Designing a minibinder for bacterial phosphoglycerate kinase

This site on bacterial phosphoglycerate kinase poses a problem of mixed charge. Arginines and lysines share the surface with aspartates and glutamates, many of them on loops, and a binder must compensate for the water it displaces from these groups.

Target sequence: MNLFNLDDLKNDYKNVNINVFLRCDLNITENDYSRIDLSIPTILELLELDSVKKLIICTHLGRPKNSFDPELSTKNKIKPYLEEKLRRPIIHLNLNDNNDVEKLIKNVDKSIYLTENIRFSNGETSNGFGLISKIKSFSDVYVNDAFGASHRKHASVYGISNEIKSYAGRLLEKEAEVIDSLGSSKSNTTLILGGAKIKDKVGILMNLVDKVQRILIGGGMVSSFLTKDFPETFSKKIYEDNRDKFFIPIDLVTANELTPESKTEKIDSELFNKDSFIVDIGPKTINEYSRIVNQSEIVIWNGSMGIFEWQSGYLGTKELIKSIMNSKCKTYAGGGSTIESINSFGTKDSFEHISSGGGAFLELLESGSLVGIDNLIKNE

Starting binder, 68 residues: MKSSRRRRILENAREIIEYGRIDLDDFLDDYPDEEVDEFFANFPDLDYEEQAILFFAYKQLGYDKEDF

A model of the two together, with the target as the first chain:
Amino acid sequence: MNLFNLDDLKNDYKNVNINVFLRCDLNITENDYSRIDLSIPTILELLELDSVKKLIICTHLGRPKNSFDPELSTKNKIKPYLEEKLRRPIIHLNLNDNNDVEKLIKNVDKSIYLTENIRFSNGETSNGFGLISKIKSFSDVYVNDAFGASHRKHASVYGISNEIKSYAGRLLEKEAEVIDSLGSSKSNTTLILGGAKIKDKVGILMNLVDKVQRILIGGGMVSSFLTKDFPETFSKKIYEDNRDKFFIPIDLVTANELTPESKTEKIDSELFNKDSFIVDIGPKTINEYSRIVNQSEIVIWNGSMGIFEWQSGYLGTKELIKSIMNSKCKTYAGGGSTIESINSFGTKDSFEHISSGGGAFLELLESGSLVGIDNLIKNE
Amino acid sequence: MKSSRRRRILENAREIIEYGRIDLDDFLDDYPDEEVDEFFANFPDLDYEEQAILFFAYKQLGYDKEDF
């Protein structure tokens, strides 16, 4: 995927002073600041450009119900953390306060701003023209580095990219590289899909079944394959016409109840009862899947093989992570549960890329692009 | 109407969410707003956090709506 990036921005504005509106995904979970750390390279690169006079950093936090929620304000944890990392003062900017916007426009000094949570602003989630016009009034160029939000038609993610010249940040550029790995008919690509419900994976299977050589199924959605209980959207072309690509567990760990204390049973998959819950893939399946991973050139992984948080459900996920760590394959992983399992059982260094945005990653694989990326693609 | 099954499901899902340090709002952002809103509308007696936890159980843990 060929994107307008920061190198292009640098070349386009060598001798011109500009204000940059930078959309990041700076969400924090408890004491985990890793999403902010992923945005630091883009921020630092922009700050080193003489042409960049005002850098306006924008993010969302959570899903606020009201126009203000102190727990979701960017003032509390994000602003001090960024100030420490950048060793620069940051001016907090409330886009709902016309005095703040007026002060921004009148400010002649080289400055860094951090907006209040953009989801406090009317029009963000509805892609509202009013908010887009406001951002446009103080911005010369747009940089999108918010991969995790880039599947959403929001004003600060999508709408502004229709109005002003737009570029990909370094994180967004890196995340989009997975598409470049898909499409070589000579690559030995394995797709690992976990998760509870097959209906959530139909789109990715529809797009990828012709692009990958092997598909390893895990998680609760294995039940759909064993009982042939598929949604209407699950076409025969996906599975029946490509049956030779699909690997369905030959054994399972099951329980009568989804609790950490439930008694589990290892069963051959032919004995699976639809009233039971799948907690993990079985040891025979683990051995087969590990062998396939070791033979793969590229692995794309979304979703865990079991309930890895439980003593009874972690082995399939742990063993596949170990196989990736011990192999030469290039692995792209995404989704919150997949990331957490890697943190628990492995090391991020063994993966070519670990996506910061689970739903955005899936949608990128499903459709080959995102609405937040579409206006950044170099045409023709 | 609440049931002992729904309460047990909420407790189990909450433990998994806390262990995994899952940000529920970030999780909900992975799905279309229409899907989330339709699900939440079926449980008007639950608060937002409980609705989000139940949605997690439905999408990630393999429970069906009938399991409540």
């Amino acid at each position: 995927m060929n994107l307008f990036n920061l190198d292009d921005l640098k070349n386009d504005y060598k001798n011109v002073n500009i204000n940059v509106f930078l959309r990041c995904d700076l969400n924090i979970t408890e004491n985990d600041y890793s999403r902010i750390d992923l945005s630091i390279p883009t921020i630092l690169e922009l700050l080193e450009l003489d042409s960049v006079k005002k850098l306006i950093i924008c993010t969302h936090l959570g899903r606020p119900k009201n126009s203000f929620d102190p727990e979701l304000s960017t003032k509390n944890k994000i602003k001090p953390y960024l100030e420490e990392k950048l060793r620069r003062p940051i001016i907090h900017l409330n886009l709902n306060d016309n005095n703040d916007v007026e002060k921004l426009i009148k400010n002649v000094d080289k400055s860094i701003y951090l907006t209040e949570n953009i989801r406090f602003s009317n029009g963000e989630t509805s892609n509202g023209f009013g908010l887009i016009s406001k951002i446009k009034s103080f911005s010369d160029v747009y940089v999108n580095d918010a991969f995790g939000a880039s599947h959403r038609k929001h004003a600060s993610v999508y709408g502004i990219s229709n109005e002003i010249k737009s570029y990909a940040g370094r994180l967004l550029e890196k995340e989009a590289e997975v598409i470049d790995s898909l499409g070589s008919s000579k690559s030995n690509t394995t797709l690992i899909l976990g998760g509870a419900k097959i209906k959530d994976k139909v789109g990715i299977l529809m797009n990828l079944v012709d692009k990958v050589q092997r598909i390893l199924i895990g998680g609760g959605m294995v039940s759909s394959f064993l009982t042939k209980d598929f949604p209407e959207t699950f076409s025969k072309k996906i599975y029946e016409d490509n049956r030779d690509k699909f690997f369905i567990p030959i054994d399972l760990v099951t329980a009568n109840e989804l609790t950490p204390e439930s008694k589990t049973e290892k069963i051959d998959s032919e004995l699976f009862n639809k009233d039971s819950f799948i907690v993990d893939i079985g040891p025979k399946t683990i051995n087969e899947y590990s062998r396939i991973v070791n033979q793969s050139e590229i692995v794309i992984w979304n979703g865990s093989m079991g309930i890895f948080e439980w003593q009874s459900g972690y082995l399939g996920t742990k063993e596949l992570i170990k196989s990736i760590m011990n192999s030469k394959c290039k692995t792209y992983a995404g989704g919150g549960s997949t990331i957490e399992s890697i943190n628990s059982f492995g090391t991020k260094d063994s993966f070519e890329h670990i996506s910061s945005g689970g739903g955005a990653f899936l949608e990128l694989l499903e459709s080959g692009s995102l609405v937040g990326i579409d206006n950044l693609i170099k045409n023709e | 109407m609440k049931s002992s099954r729904r309460r047990r499901i909420l407790e189990n899902a909450r433990e998994i969410i806390e262990y995994g340090r899952i940000d529920l709002d970030d999780f909900l952002d992975d799905y279309p707003d229409e899907e989330v809103d339709e699900f939440f509308a079926n449980f008007p007696d639950l608060d937002y956090e409980e609705q989000a936890i139940l949605f997690f159980a439905y999408k990630q843990l393999g429970y069906d709506k009938e399991d409540f």

The structures here are computed rather than measured, so every effect on binding is a prediction. Each candidate mutates the binder and is compared with the current lead, initially the starting design. Mutations carry forward only when a candidate takes the lead.

1. What does Y63->F do in the binder's last loop? Prediction: It comes out about level with the current lead. Phenylalanine keeps the backbone hydrogen bond to target K197 and the packing against L258, but loses the hydrogen bond to L258's backbone and the contact with F277. Elsewhere, binder D23 gains contact with target T29. The hydroxyl appears dispensable.

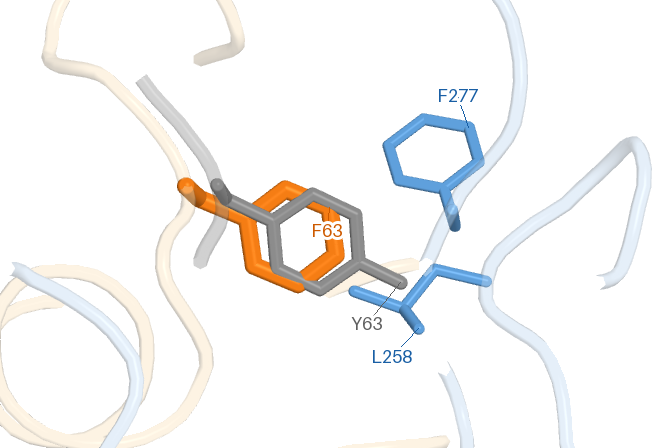
Y63->F beside target L258 and F277, with the old side chain gray, the new one orange and target residues blue. In every panel, a dashed line is a polar contact in that particular model; some don't hold up in repeat predictions, and the text doesn't count them.

2. How does G62->E fare in the same loop? Prediction: This candidate falls far behind. Glycine only grazes target A196 and K197, and with glutamate the binder cannot be placed reliably. Although a nearby lysine might seem to invite an acid, the loop may lack room for it or need glycine's unusual backbone freedom.

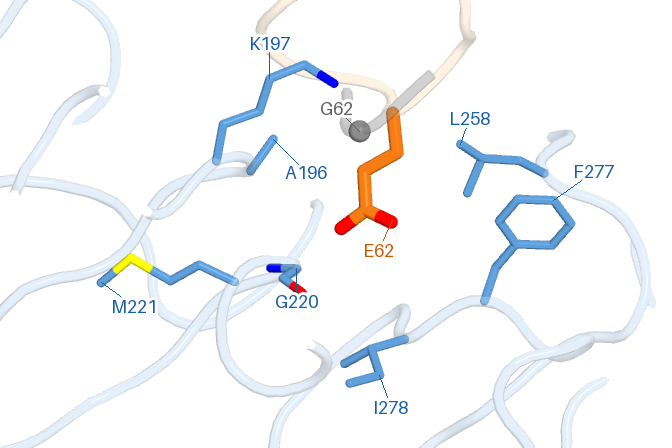
G62->E among target residues including A196, K197 and L258.

3. What follows from D25->E in helix 2 together with Y31->W in the next loop? Prediction: The pair finishes roughly even. Binder E25 still hydrogen-bonds to target R63's backbone and rests against G62, but no longer against R63. Binder W31 retains the backbone bond to target R152 and adds packing on D200. Other contacts shift: binder D29 loses its bond to target H151, and binder D30 trades target G359 for G336. Gains and losses may cancel.

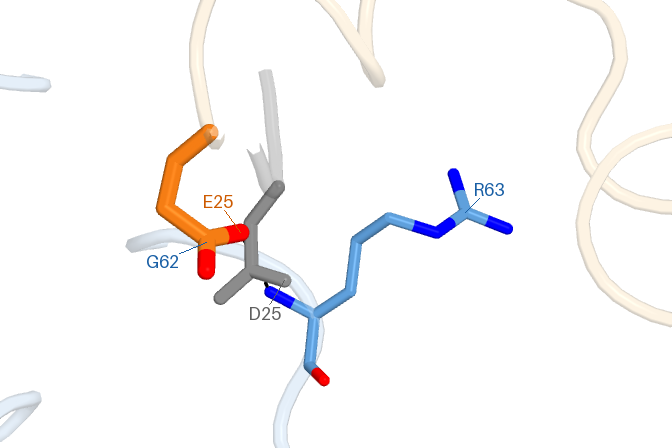
D25->E next to target G62 and R63.

4. What about I16->V in helix 1 with D64->E in the last loop? Prediction: The candidate comes out ahead and becomes the current lead. Valine lies against target E309 and W310, as isoleucine does, and glutamate preserves the salt bridge to target K197. A smaller hydrophobe or a longer acid might fit more comfortably, but the unchanged partners do not explain the gain, and neither mutation is tested alone.

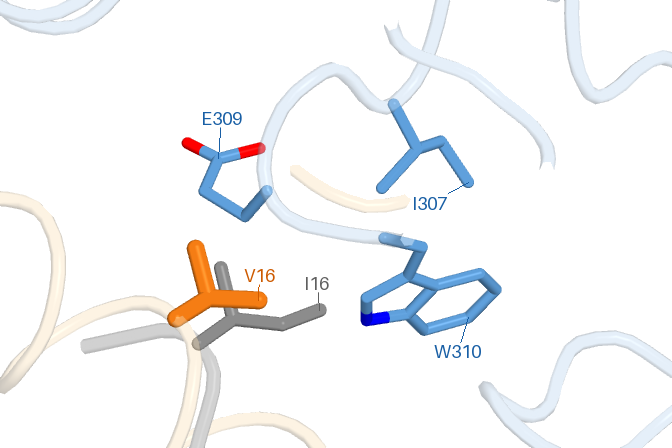
I16->V near target I307, E309 and W310.

5. Where does N12->I, in helix 1, leave the design? Prediction: Ahead, so I12 joins the current lead. Asparagine touches only target P260, whereas isoleucine reaches T259, P260 and W310. A branched hydrocarbon probably suits the proline and tryptophan rings better than a polar amide, which is costly to strip of water.

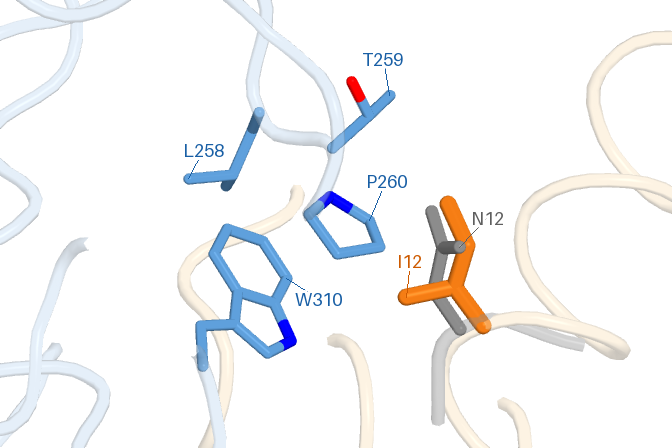
N12->I with target L258, T259, P260 and W310.

6. What happens with Y58->F in helix 4? Prediction: The design lands far behind. Tyrosine lies against target K197 and bonds to it through the backbone, while the phenylalanine version has no dependable modelled placement. Neither contact obviously needs the hydroxyl, so they leave the drop unexplained. Binder Y58 does hydrogen-bond to target K199 in the starting design, hinting at a polar role, but that bond is absent from the current lead.

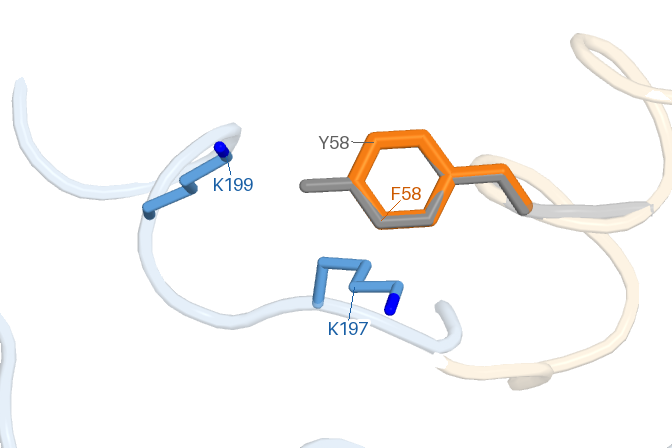
Y58->F laid onto the earlier design's pose, beside target K197 and K199.

7. How do Y19->K in helix 1 and Q60->H in helix 4 fare together? Prediction: They come out ahead, and both enter the current lead. Binder position 19 gives up its packing on target E309, and lysine finds no lasting partner. Where glutamine merely brushes target A196, histidine hydrogen-bonds to E309 and sits against both E309 and S337. Binder K59 also gains packing on target D200. Histidine's polar ring plausibly suits this acidic spot, though the two mutations' contributions cannot be separated.

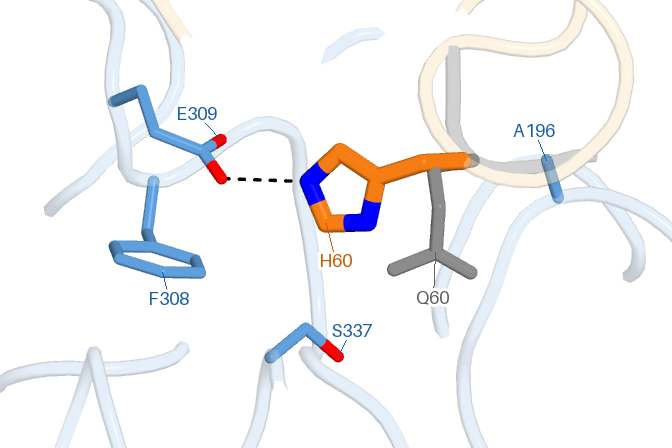
Q60->H with target A196, F308, E309 and S337.

8. What comes of pairing the loop mutation Y31->W with L61->R in helix 4? Prediction: This pair trails by a wide margin. Tryptophan again adds contact with target D200. Arginine replaces a leucine that only skims the target, packing against I307 and forming a salt bridge with E309. However, binder H60 loses its packing on target E309, and binder D29 loses its salt bridge to target R152. Arginine may compete with histidine, but it cannot be singled out, since Y31->W is tolerated only in a different combination.

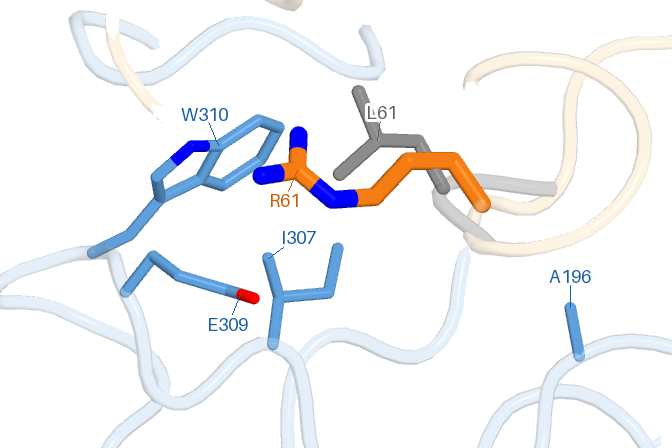
L61->R near target A196, I307, E309 and W310.

9. What is the effect of Y63->L in the last loop? Prediction: It puts the design behind. Leucine keeps the backbone bond to target K197 and the packing on L258, but loses the bond to L258's backbone. Added packing by binder V16 and L61 does not compensate. Because phenylalanine loses the same bond without penalty in candidate 1, the aromatic ring's size or shape is the likelier requirement.

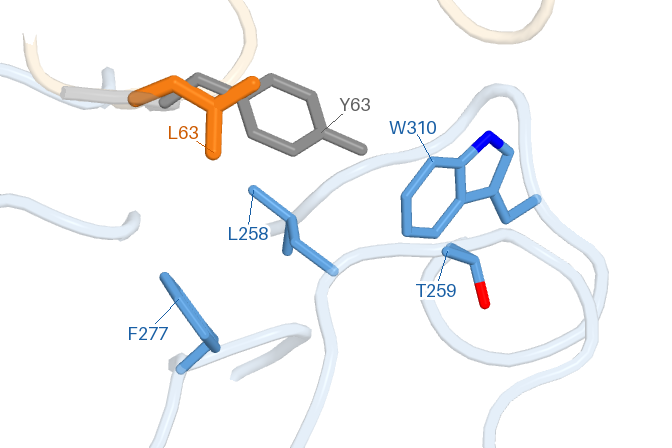
Y63->L beside target L258, T259, F277 and W310.

10. How does the design respond to D30->H in helix 2 and Y48->Q in helix 4? Prediction: The candidate comes out behind. Histidine still touches target G359 but loses the bond to its backbone and the contact with G358. Glutamine stays against target K65 without tyrosine's hydrogen bond to R63. Either loss could matter, and a carboxylate is generally a better partner than histidine for backbone NH groups.

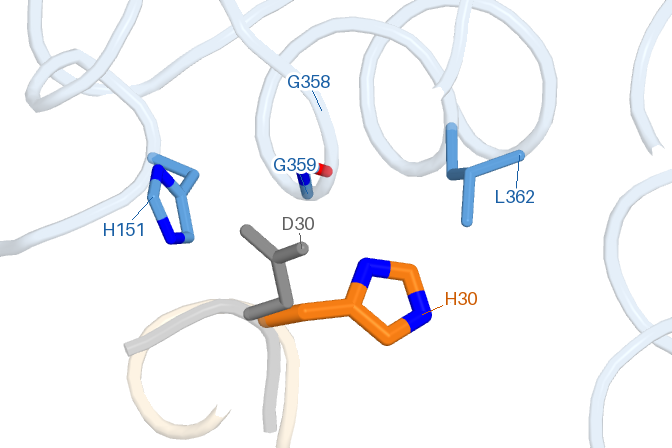
D30->H with target H151, G358, G359 and L362.

11. What does R21->K do in the loop after helix 1? Prediction: The result is close to a tie. Arginine forms a salt bridge with target E30, while lysine hardly reaches target T29 or E30. That bridge seems to contribute little, perhaps because water competes for both charges.

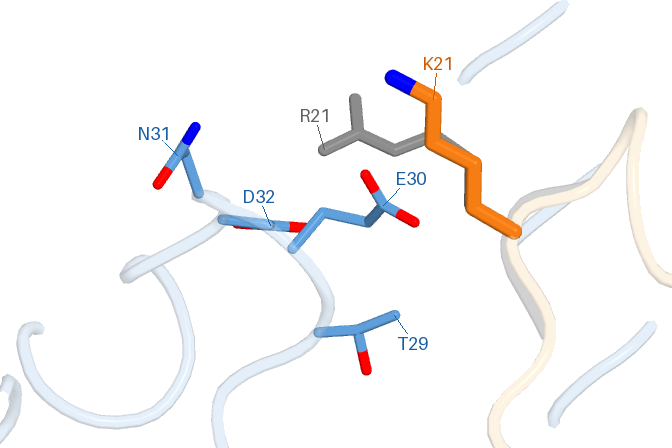
R21->K near target T29, E30, N31 and D32.

12. What if D23->N, in that same loop, accompanies D30->E in helix 2? Prediction: The design stays about level. Asparagine keeps contact with target T29 but drops the hydrogen bond to N27. Glutamate remains against target G358 and G359, its hydrogen bond moving from G359's backbone to G336's. Binder D25, D29 and Y48 each lose a contact with target R63, and it is unclear why this costs so little.

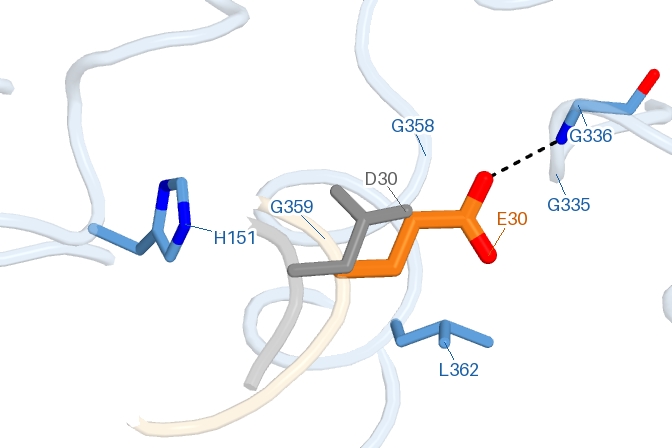
D30->E among target residues including G336, G358, G359 and L362.

13. And how does D30->E fare alone? Prediction: It too runs about even with the current lead. The same switch to target G336's backbone appears, suggesting that either acid can find a partner among these glycines. The contacts with target R63 survive, which points to D23->N as a factor in their earlier loss.

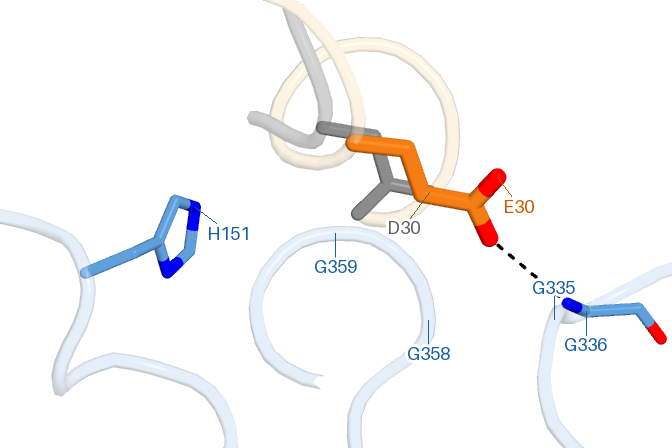
D30->E beside target H151, G335, G336, G358 and G359.

The best design overall is candidate 7, carrying N12->I, I16->V, Y19->K, Q60->H and D64->E. It comes out far ahead of the start in the prediction, with a confidently modelled interface.

Final binder: MKSSRRRRILEIAREVIEKGRIDLDDFLDDYPDEEVDEFFANFPDLDYEEQAILFFAYKHLGYEKEDF

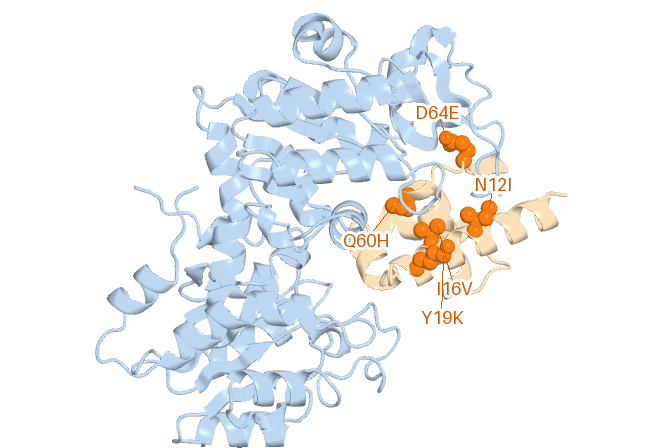
The final complex, with the target pale blue, the binder pale orange and side chains that differ from the start as orange spheres.

What does this target want from a binder? The predictions favor an acidic face toward its arginines: binder D26 pairs with target R35, while binder D29 and D33 engage target R63 and R152, although these three acids are never varied. Binder position 30 accepts either acid for bonding to the target's backbone. Binder K59 and E64 complement target D200 and K197.

Nonpolar packing is favored at binder position 12, where isoleucine meets target T259 and P260. Binder V16 with E64, and K19 with H60, are supported as pairs, with valine and histidine both contacting target E309.

The predictions also favor keeping the binder's tyrosine at 58, glycine at 62 and an aromatic ring at 63. They argue against Y58->F, G62->E and Y63->L, and against combining Y31->W with L61->R or D30->H with Y48->Q. A new salt bridge should be weighed against the contacts that disappear alongside it.